The target is a fibronectin type-III domain-containing protein from Bacteroidota.

Target sequence: MTKDNFFRIVQRLSAIGRRTILPVIFIAFASLPFACDDDYVLMPKLETLKASDADITSNSALLKGRIIWTGNQKILEYGIELSKNTLFNPSDTNSIKHSPDTGIYAIPFTGLEPGTQYYFKAYVLINTAQVYSQNVEKFTTKSN

Starting nanobody, numbered sequentially along the chain: EVQLVESGGGLVQAGGSLRLSCVASGINFGNHWIAWYRQPPGNERDWVATILNDLKWYADSVKGRFTVSRDNAKNTLYLQMNSLEPEDTATYYCWDKEEDIWGQGTLVTVSS

Folding the sequences together gives this model.
């Protein structure tokens, strides 16, 4: 069950792109044109791959994501979120904890309903957030 | 201690066949979600095949040429590789999702 982990993990996006906006009280030492910003967060980039017909049955599917670039983040999980609707509510997730920094990963889902359209998207988990691919893909399970 | 050990890699001419084995110790595979991945020299590790219960899935690049299977009596996962091509050259790894462990890999080199 991944929903408990989902809620605990996605607490805030405020950890993304921290800037040193307020504590520039030492600018007086430097006619520096720049703020000192050591906390830059570079987010991973990933994509959701199209589902292959050969990987789909009446009650299962193998779905794929691809890590294009990790940024400067340590990736903790590589996953797929699956739902019957485009709002992903409710949704189901499945993931792996080990994959190369870049490349294709594959996640099976079982217990699906026959003849049913599903939507899915790739995600990774970093320390404070789930980061999703920009694209959503879809497939329909085969009929019985 | 739980370990996966791959074997069966080697040098083979294009068009040839190899069978890789992944033997588990310290656990039984049972109906675990188990997969083969490969990493070509200097490239990213890519998914090859998955077995879960009786379901089997293959990457498009190997479909029709590769077959994954398991023998639970021998606690062994197999990857039968037929019609090998130079692009199949890689280190092949097995992975058990339930134990979250990888083997150390076995190198396959396909010469033209």
């Amino acid at each position: 069950m991944t929903k408990d982990n989902f809620f605990r993990i996605v607490q805030r996006l405020s950890a993304i792109g921290r800037r040193t906006i307020l504590p520039v009280i030492f600018i007086a030492f430097a006619s520096l044109p720049f703020a000192c910003d050591d906390d830059y967060v570079l987010m991973p980039k990933l994509e959701t791959l199209k589902a292959s017909d050969a990987d789909i049955t009446s009650n299962s599917a193998l779905l794929k994501g691809r890590i294009i670039w990790t940024g400067n983040q340590k990736i903790l999980e590589y996953g797929i979120e699956l739902s019957k609707n485009t709002l992903f509510n409710p949704s189901d997730t499945n993931s792996i904890k080990h994959s190369p920094d870049t490349g294709i990963y594959a996640i099976p889902f079982t217990g699906l309903e026959p003849g049913t359209q599903y939507y899915f998207k790739a995600y990774v988990l970093i320390n404070t957030a789930q980061v999703y691919s920009q694209n959503v893909e879809k497939f329909t399970t085969k009929s019985n | 201690e739980v370990q996966l050990v791959e074997s069966g890699g080697g040098l083979v001419q294009a068009g040839g066949s190899l069978r890789l084995s992944c033997v588990a110790s310290g656990i039984n595979f049972g109906n675990h979600w188990i997969a083969w991945y490969r990493q070509p020299p200097g490239n990213e590790r890519d998914w090859v095949a998955t077995i879960l219960n009786d379901l089997k899935w293959y990457a498009d690049s190997v479909k029709g040429r590769f077959t994954v299977s398991r023998d639970n009596a021998k606690n062994t996962l197999y990857l039968q590789m037929n019609s090998l091509e130079p692009e199949d050259t890689a280190t092949y790894y097995c992975w058990d999702k339930e134990e979250d462990i990888w083997g150390q890999g076995t190198l396959v080199t396909v010469s033209s």

All structures and binding effects described here are inferred by computation, not observed in experiments.

## L52F

L52F, in the binder's CDR2, ranks worse than the starting design. L52 packs against P108 on a target strand, whereas with phenylalanine the model cannot place the binder reliably. Both side chains are hydrophobic, so the rigid ring may simply be too bulky.

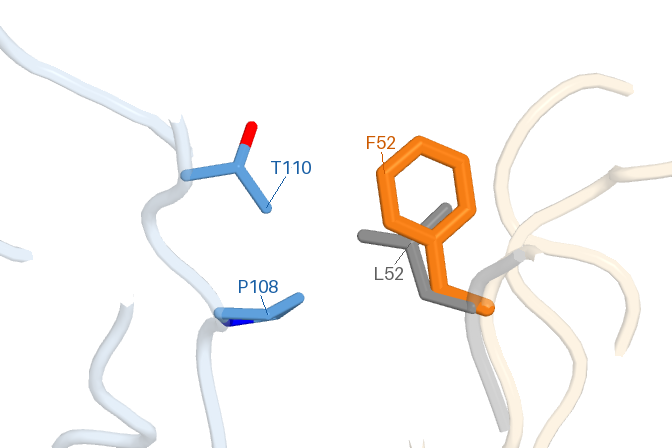
L52F is overlaid on the earlier pose near target P108 and T110, with the old side chain gray, the new one orange and target residues blue. These views use one predicted model apiece and draw its polar contacts as dashes; the text goes by what most predictions agree on, which may be fewer bonds.

## L52Q

With L52Q, the binder is less likely to bind, by the model. The leucine contact with target P108 again gives way to an uncertain pose. A polar amide is probably a poor partner for proline's nonpolar ring, so leucine stays.

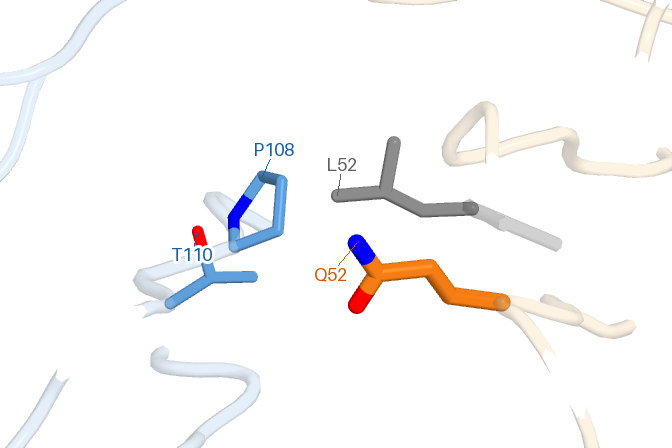
L52Q is shown with target P108 and T110.

## W57Y/Y58K/K97Y

W57Y/Y58K/K97Y is predicted to be harmful. In the starting binder, W57 hydrogen-bonds to the backbone of target D55 and lies against D55, L62 and P108. Binder K97, in CDR3, rests on target I96, while Y58 has no lasting contact. The variant has no dependable pose, and the three changes cannot be judged separately here.

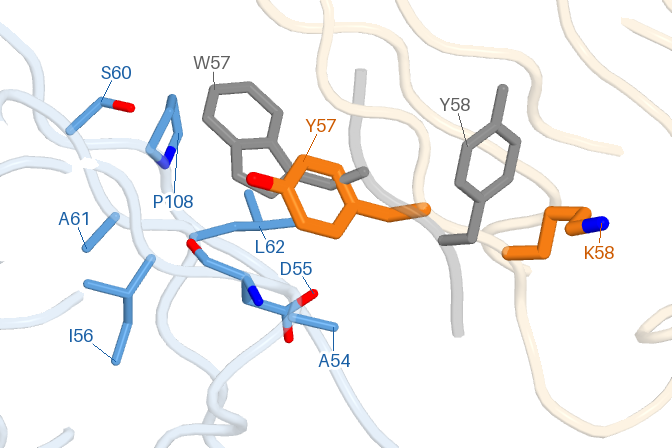
W57Y and Y58K are shown near target D55, L62 and P108.

## G30S/L52P/D100Q

G30S/L52P/D100Q ranks worse. Binder G30 has no regular target partner, but L52 meets target P108 and D100 hydrogen-bonds to target H98. No clear binding arrangement emerges afterwards. Proline could distort CDR2, though any of the changes may contribute.

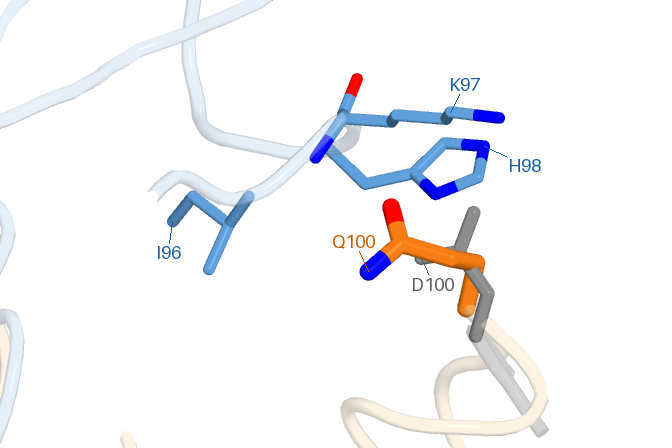
D100Q is overlaid on the earlier pose beside target I96, K97 and H98.

## T50L/W57E/Y58V

The model makes T50L/W57E/Y58V less likely to bind. Binder T50 and W57 both originally cover target L62, and the variant's placement is uncertain. Glutamate removes a broad aromatic surface and could put a negative charge near target D55, a plausible but untested explanation.

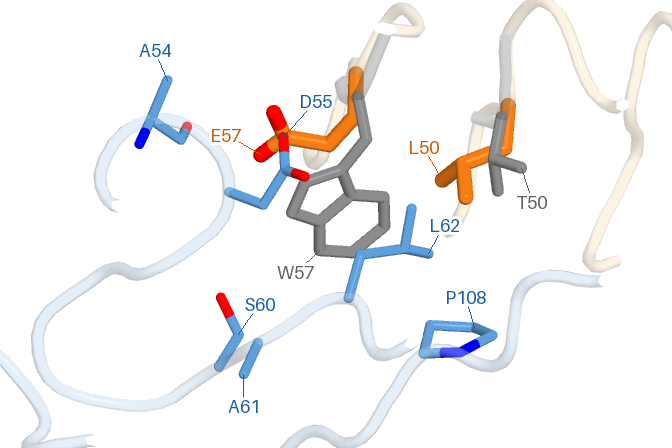
W57E and T50L are overlaid on the earlier pose near target D55, L62 and P108.

## D100A

D100A, in CDR3, ranks far better and becomes the best design so far. Alanine gives up the aspartate's hydrogen bond to target H98 and only grazes target K97 and H98.

The gains appear in the binder's framework. Y37 now packs on target I96 and hydrogen-bonds to the backbone of A106, and binder E44 meets target T102, although binder W102 leaves H98. Removing a charge that is costly to bury may let the whole binding face settle more favorably.

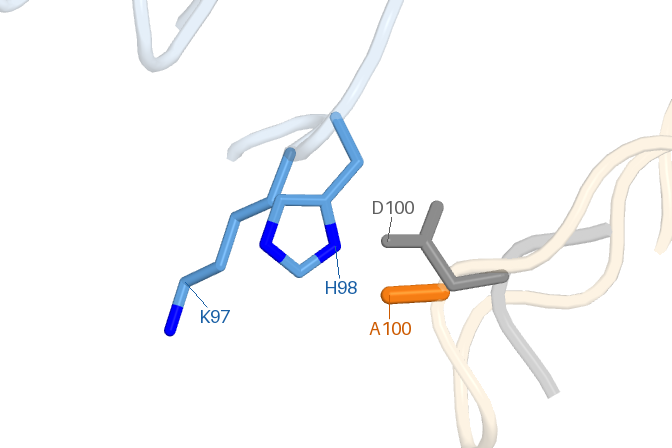
D100A is shown beside target K97 and H98.

## F29L/K56I/K97H

F29L/K56I/K97H is predicted to be helpful, and these changes join D100A in the best design so far. Binder positions 29 and 56 have no persistent target contact before or after. Binder K97 had been hydrogen-bonding to target N94 and the backbone of S95, which histidine only brushes. Elsewhere, binder E44 gains a hydrogen bond to target T102. The contacts do not clearly explain the gain, and no one change can take the credit.

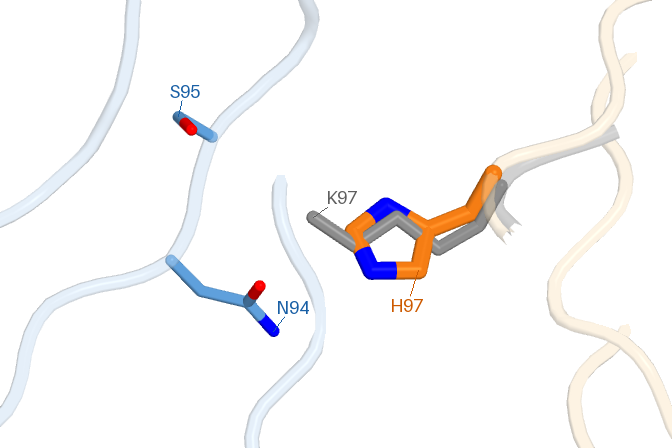
K97H is shown beside target N94 and S95.

## T50K

T50K leaves the binder far less likely to bind, by the model. Threonine in CDR2 sits against target L62, and lysine yields no trustworthy pose. A long, charged side chain probably cannot be accommodated against this hydrophobic part of the target's strands.

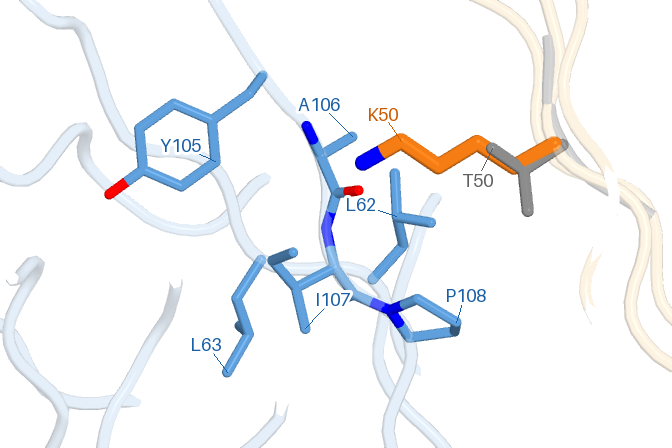
T50K is overlaid on the earlier pose near target L62, A106 and P108.

## W95I

W95I, in CDR3, is predicted to be harmless but no improvement, so tryptophan stays. W95 packs on target I96, whereas isoleucine only skims target H98. Binder H97 takes up contact with I96, and binder R45 hydrogen-bonds to target Y78 and the S99 backbone. These gains may offset the loss of binder Y37's packing on I96 and of hydrogen bonds from binder E44 and D46.

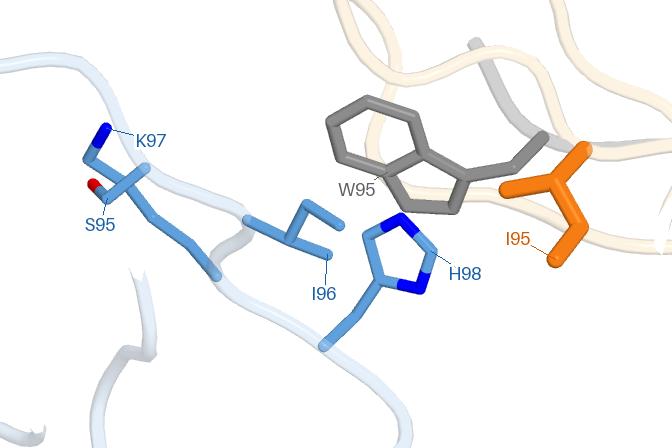
W95I is shown with target S95, I96, K97 and H98.

## H32L

H32L, in CDR1, ranks worse than the best design so far. Neither side chain keeps a contact with the target. Even so, binder D46 and W47 lose their hydrogen bonds to the backbone of target I104, and binder Y37 comes off target I96. The effect is presumably indirect, perhaps through the shape of CDR1.

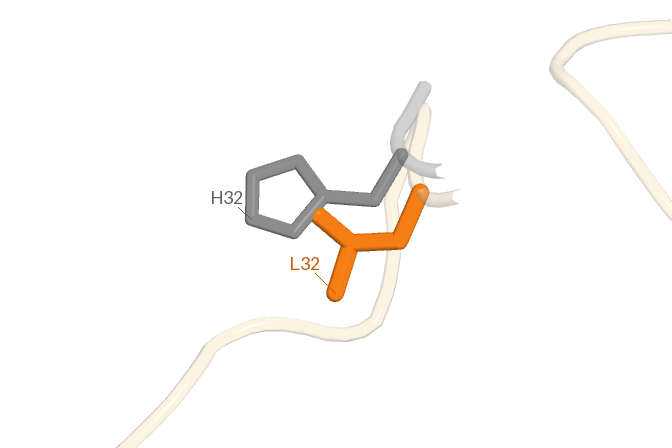
H32L is shown, with no target residue close enough to draw.

## H97T

The prediction for H97T is that it is very harmful. Binder H97 makes only glancing contact with target N94 and S95, yet threonine leaves the pose unresolved. Such light contacts do not explain the size of the loss. A short, branched side chain may support CDR3 less well than histidine or lysine.

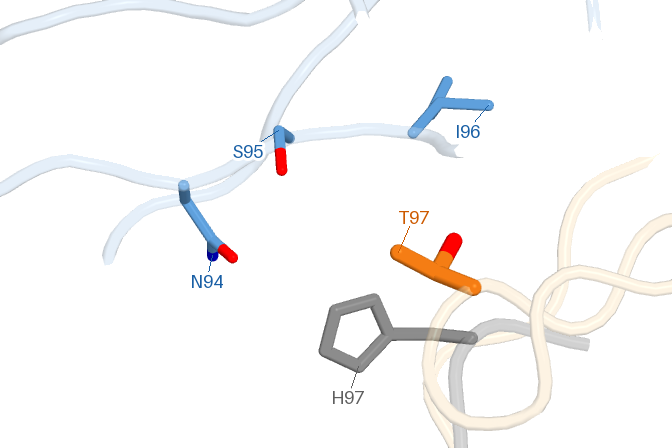
H97T is overlaid on the earlier pose near target N94, S95 and I96.

## W33Y

W33Y, in CDR1, ranks about the same and is not carried forward. Tryptophan spans target N94, I96, I107 and P108. Tyrosine keeps only P108 of these but adds a hydrogen bond to the backbone of target A106. Binder R45 also forms backbone hydrogen bonds with target D101 and G103, while binder E44 loses its bond to target T102. The new polar contacts seem to compensate for the smaller ring.

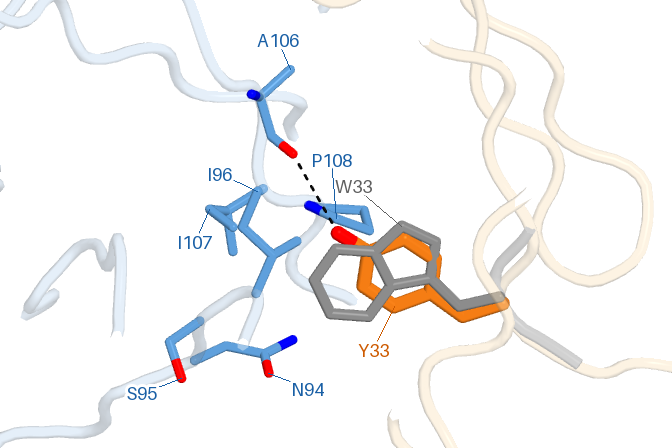
W33Y is shown near target I96, A106, I107 and P108.

## L29F/W33Q/A100D

By the model, L29F/W33Q/A100D is far less likely to bind. Binder position 29 still has no stable contact, and Q33 retains only target P108 from tryptophan's broad footprint. The restored binder D100 forms a salt bridge with target K97 and a hydrogen bond to H98, but binder Y37 loses target I96, Y105 and A106.

This echoes D100A in reverse, although W33Q may share the blame. A new salt bridge does not guarantee a better design.

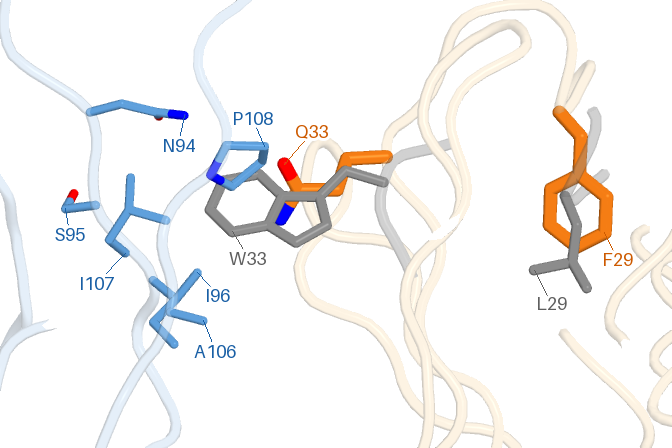
W33Q and L29F are shown with target residues including I96, I107 and P108.

## W33F/L52K/Y58T

W33F/L52K/Y58T ranks far worse. Binder F33 meets target P108 and T110 but gives up N94, I96 and I107, and it lacks the hydroxyl that lets tyrosine bond to A106. Binder K52 loses leucine's contact with P108, binder W57 leaves P108 too, and position 58 remains without a partner. Disrupted hydrophobic packing is a likely cause, though the changes are not isolated.

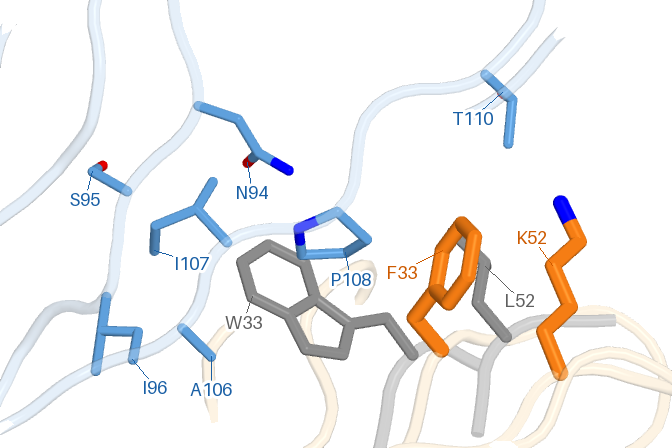
W33F and L52K are shown near target I96, P108 and T110.

## W57Y

On its own, W57Y is predicted to be strongly harmful. Tyrosine still lies against target D55 and L62, but loses the hydrogen bond to the D55 backbone and the contact with P108. Binder L52 also slips off P108, and binder W33 off target I96. Tryptophan's larger ring and NH donor appear to anchor this side of the interface.

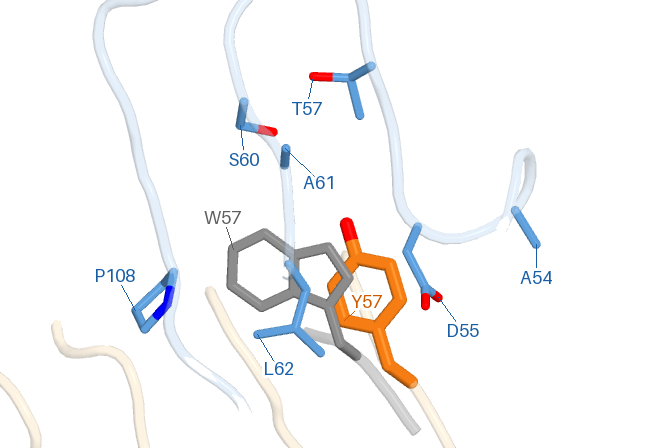
W57Y is shown with target D55, L62 and P108.

## L55A

L55A, in CDR2, makes the binder much less likely to bind, by the model. Binder L55 only lightly touches target S60 and T110, and alanine keeps neither contact. Farther away, binder D46 and W47 lose their hydrogen bonds to target I104, and binder Y37 loses target Y105. Leucine may help set the loop's shape or the binder's angle of approach.

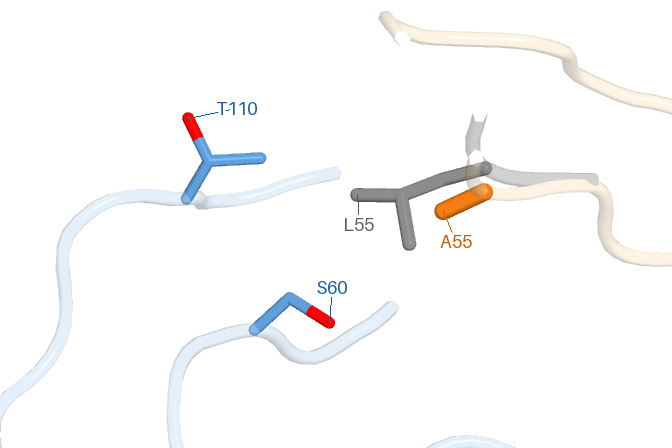
L55A is shown beside target S60 and T110.

## T50S/Y58R/A100G

T50S/Y58R/A100G ranks far below the best design so far. Without threonine's methyl group, binder S50 no longer packs on target L62. Binder R58 just reaches target D55, and G100 only grazes target H98. Binder Y37 loses its hydrogen bond to target A106, and binder W33 leaves target N94. Thinner packing and a more flexible CDR3 could both contribute.

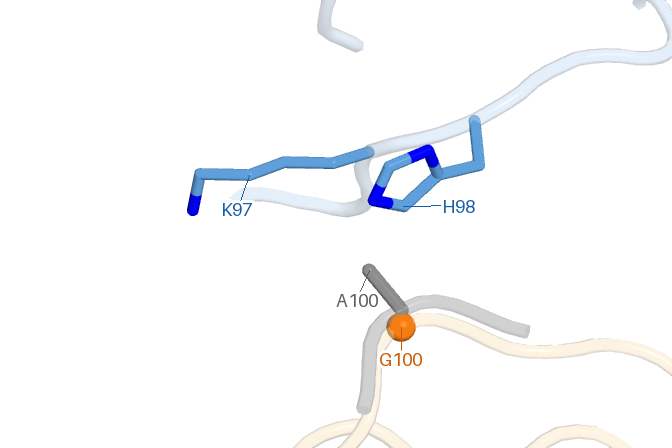
A100G is shown beside target K97 and H98.

## What the target wants

The best design overall carries F29L/K56I/K97H/D100A. It ranks far better than the start, and its predicted interface is confident.

Final sequence: EVQLVESGGGLVQAGGSLRLSCVASGINLGNHWIAWYRQPPGNERDWVATILNDLIWYADSVKGRFTVSRDNAKNTLYLQMNSLEPEDTATYYCWDHEEAIWGQGTLVTVSS

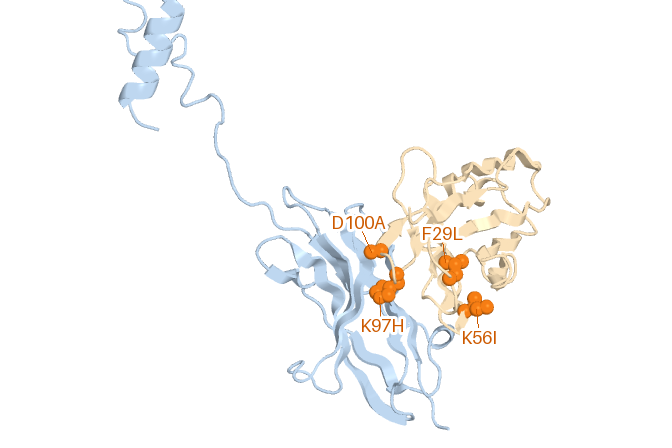
The whole final complex is shown with the target pale blue, the binder pale orange and the side chains that differ from the start as orange spheres.

The predictions favor hydrophobic coverage of target L62, I96 and P108. On the binder, that means tryptophan at 57, leucine at 52, the compact threonine at 50, and tryptophan or tyrosine at 33. Position 95 accepts isoleucine as well as tryptophan. At 100, the small, uncharged alanine is preferred to aspartate, even though aspartate makes more direct interactions.

The framework also carries much of the modelled interface. Binder Y37 and W47 pack on the target's strands, and together with D46 they hydrogen-bond to the backbone at target I104 and A106. Binder E44 and K63 form salt bridges with target R66 and D55, respectively. These positions are never changed here, so their importance is inferred from contacts.

The predictions argue against lysine at binder position 50, phenylalanine or glutamine at 52, and a smaller ring at 57. They also favor keeping binder H32, L55 and H97, where substitutions rank worse or far worse despite little or no direct contact with the target.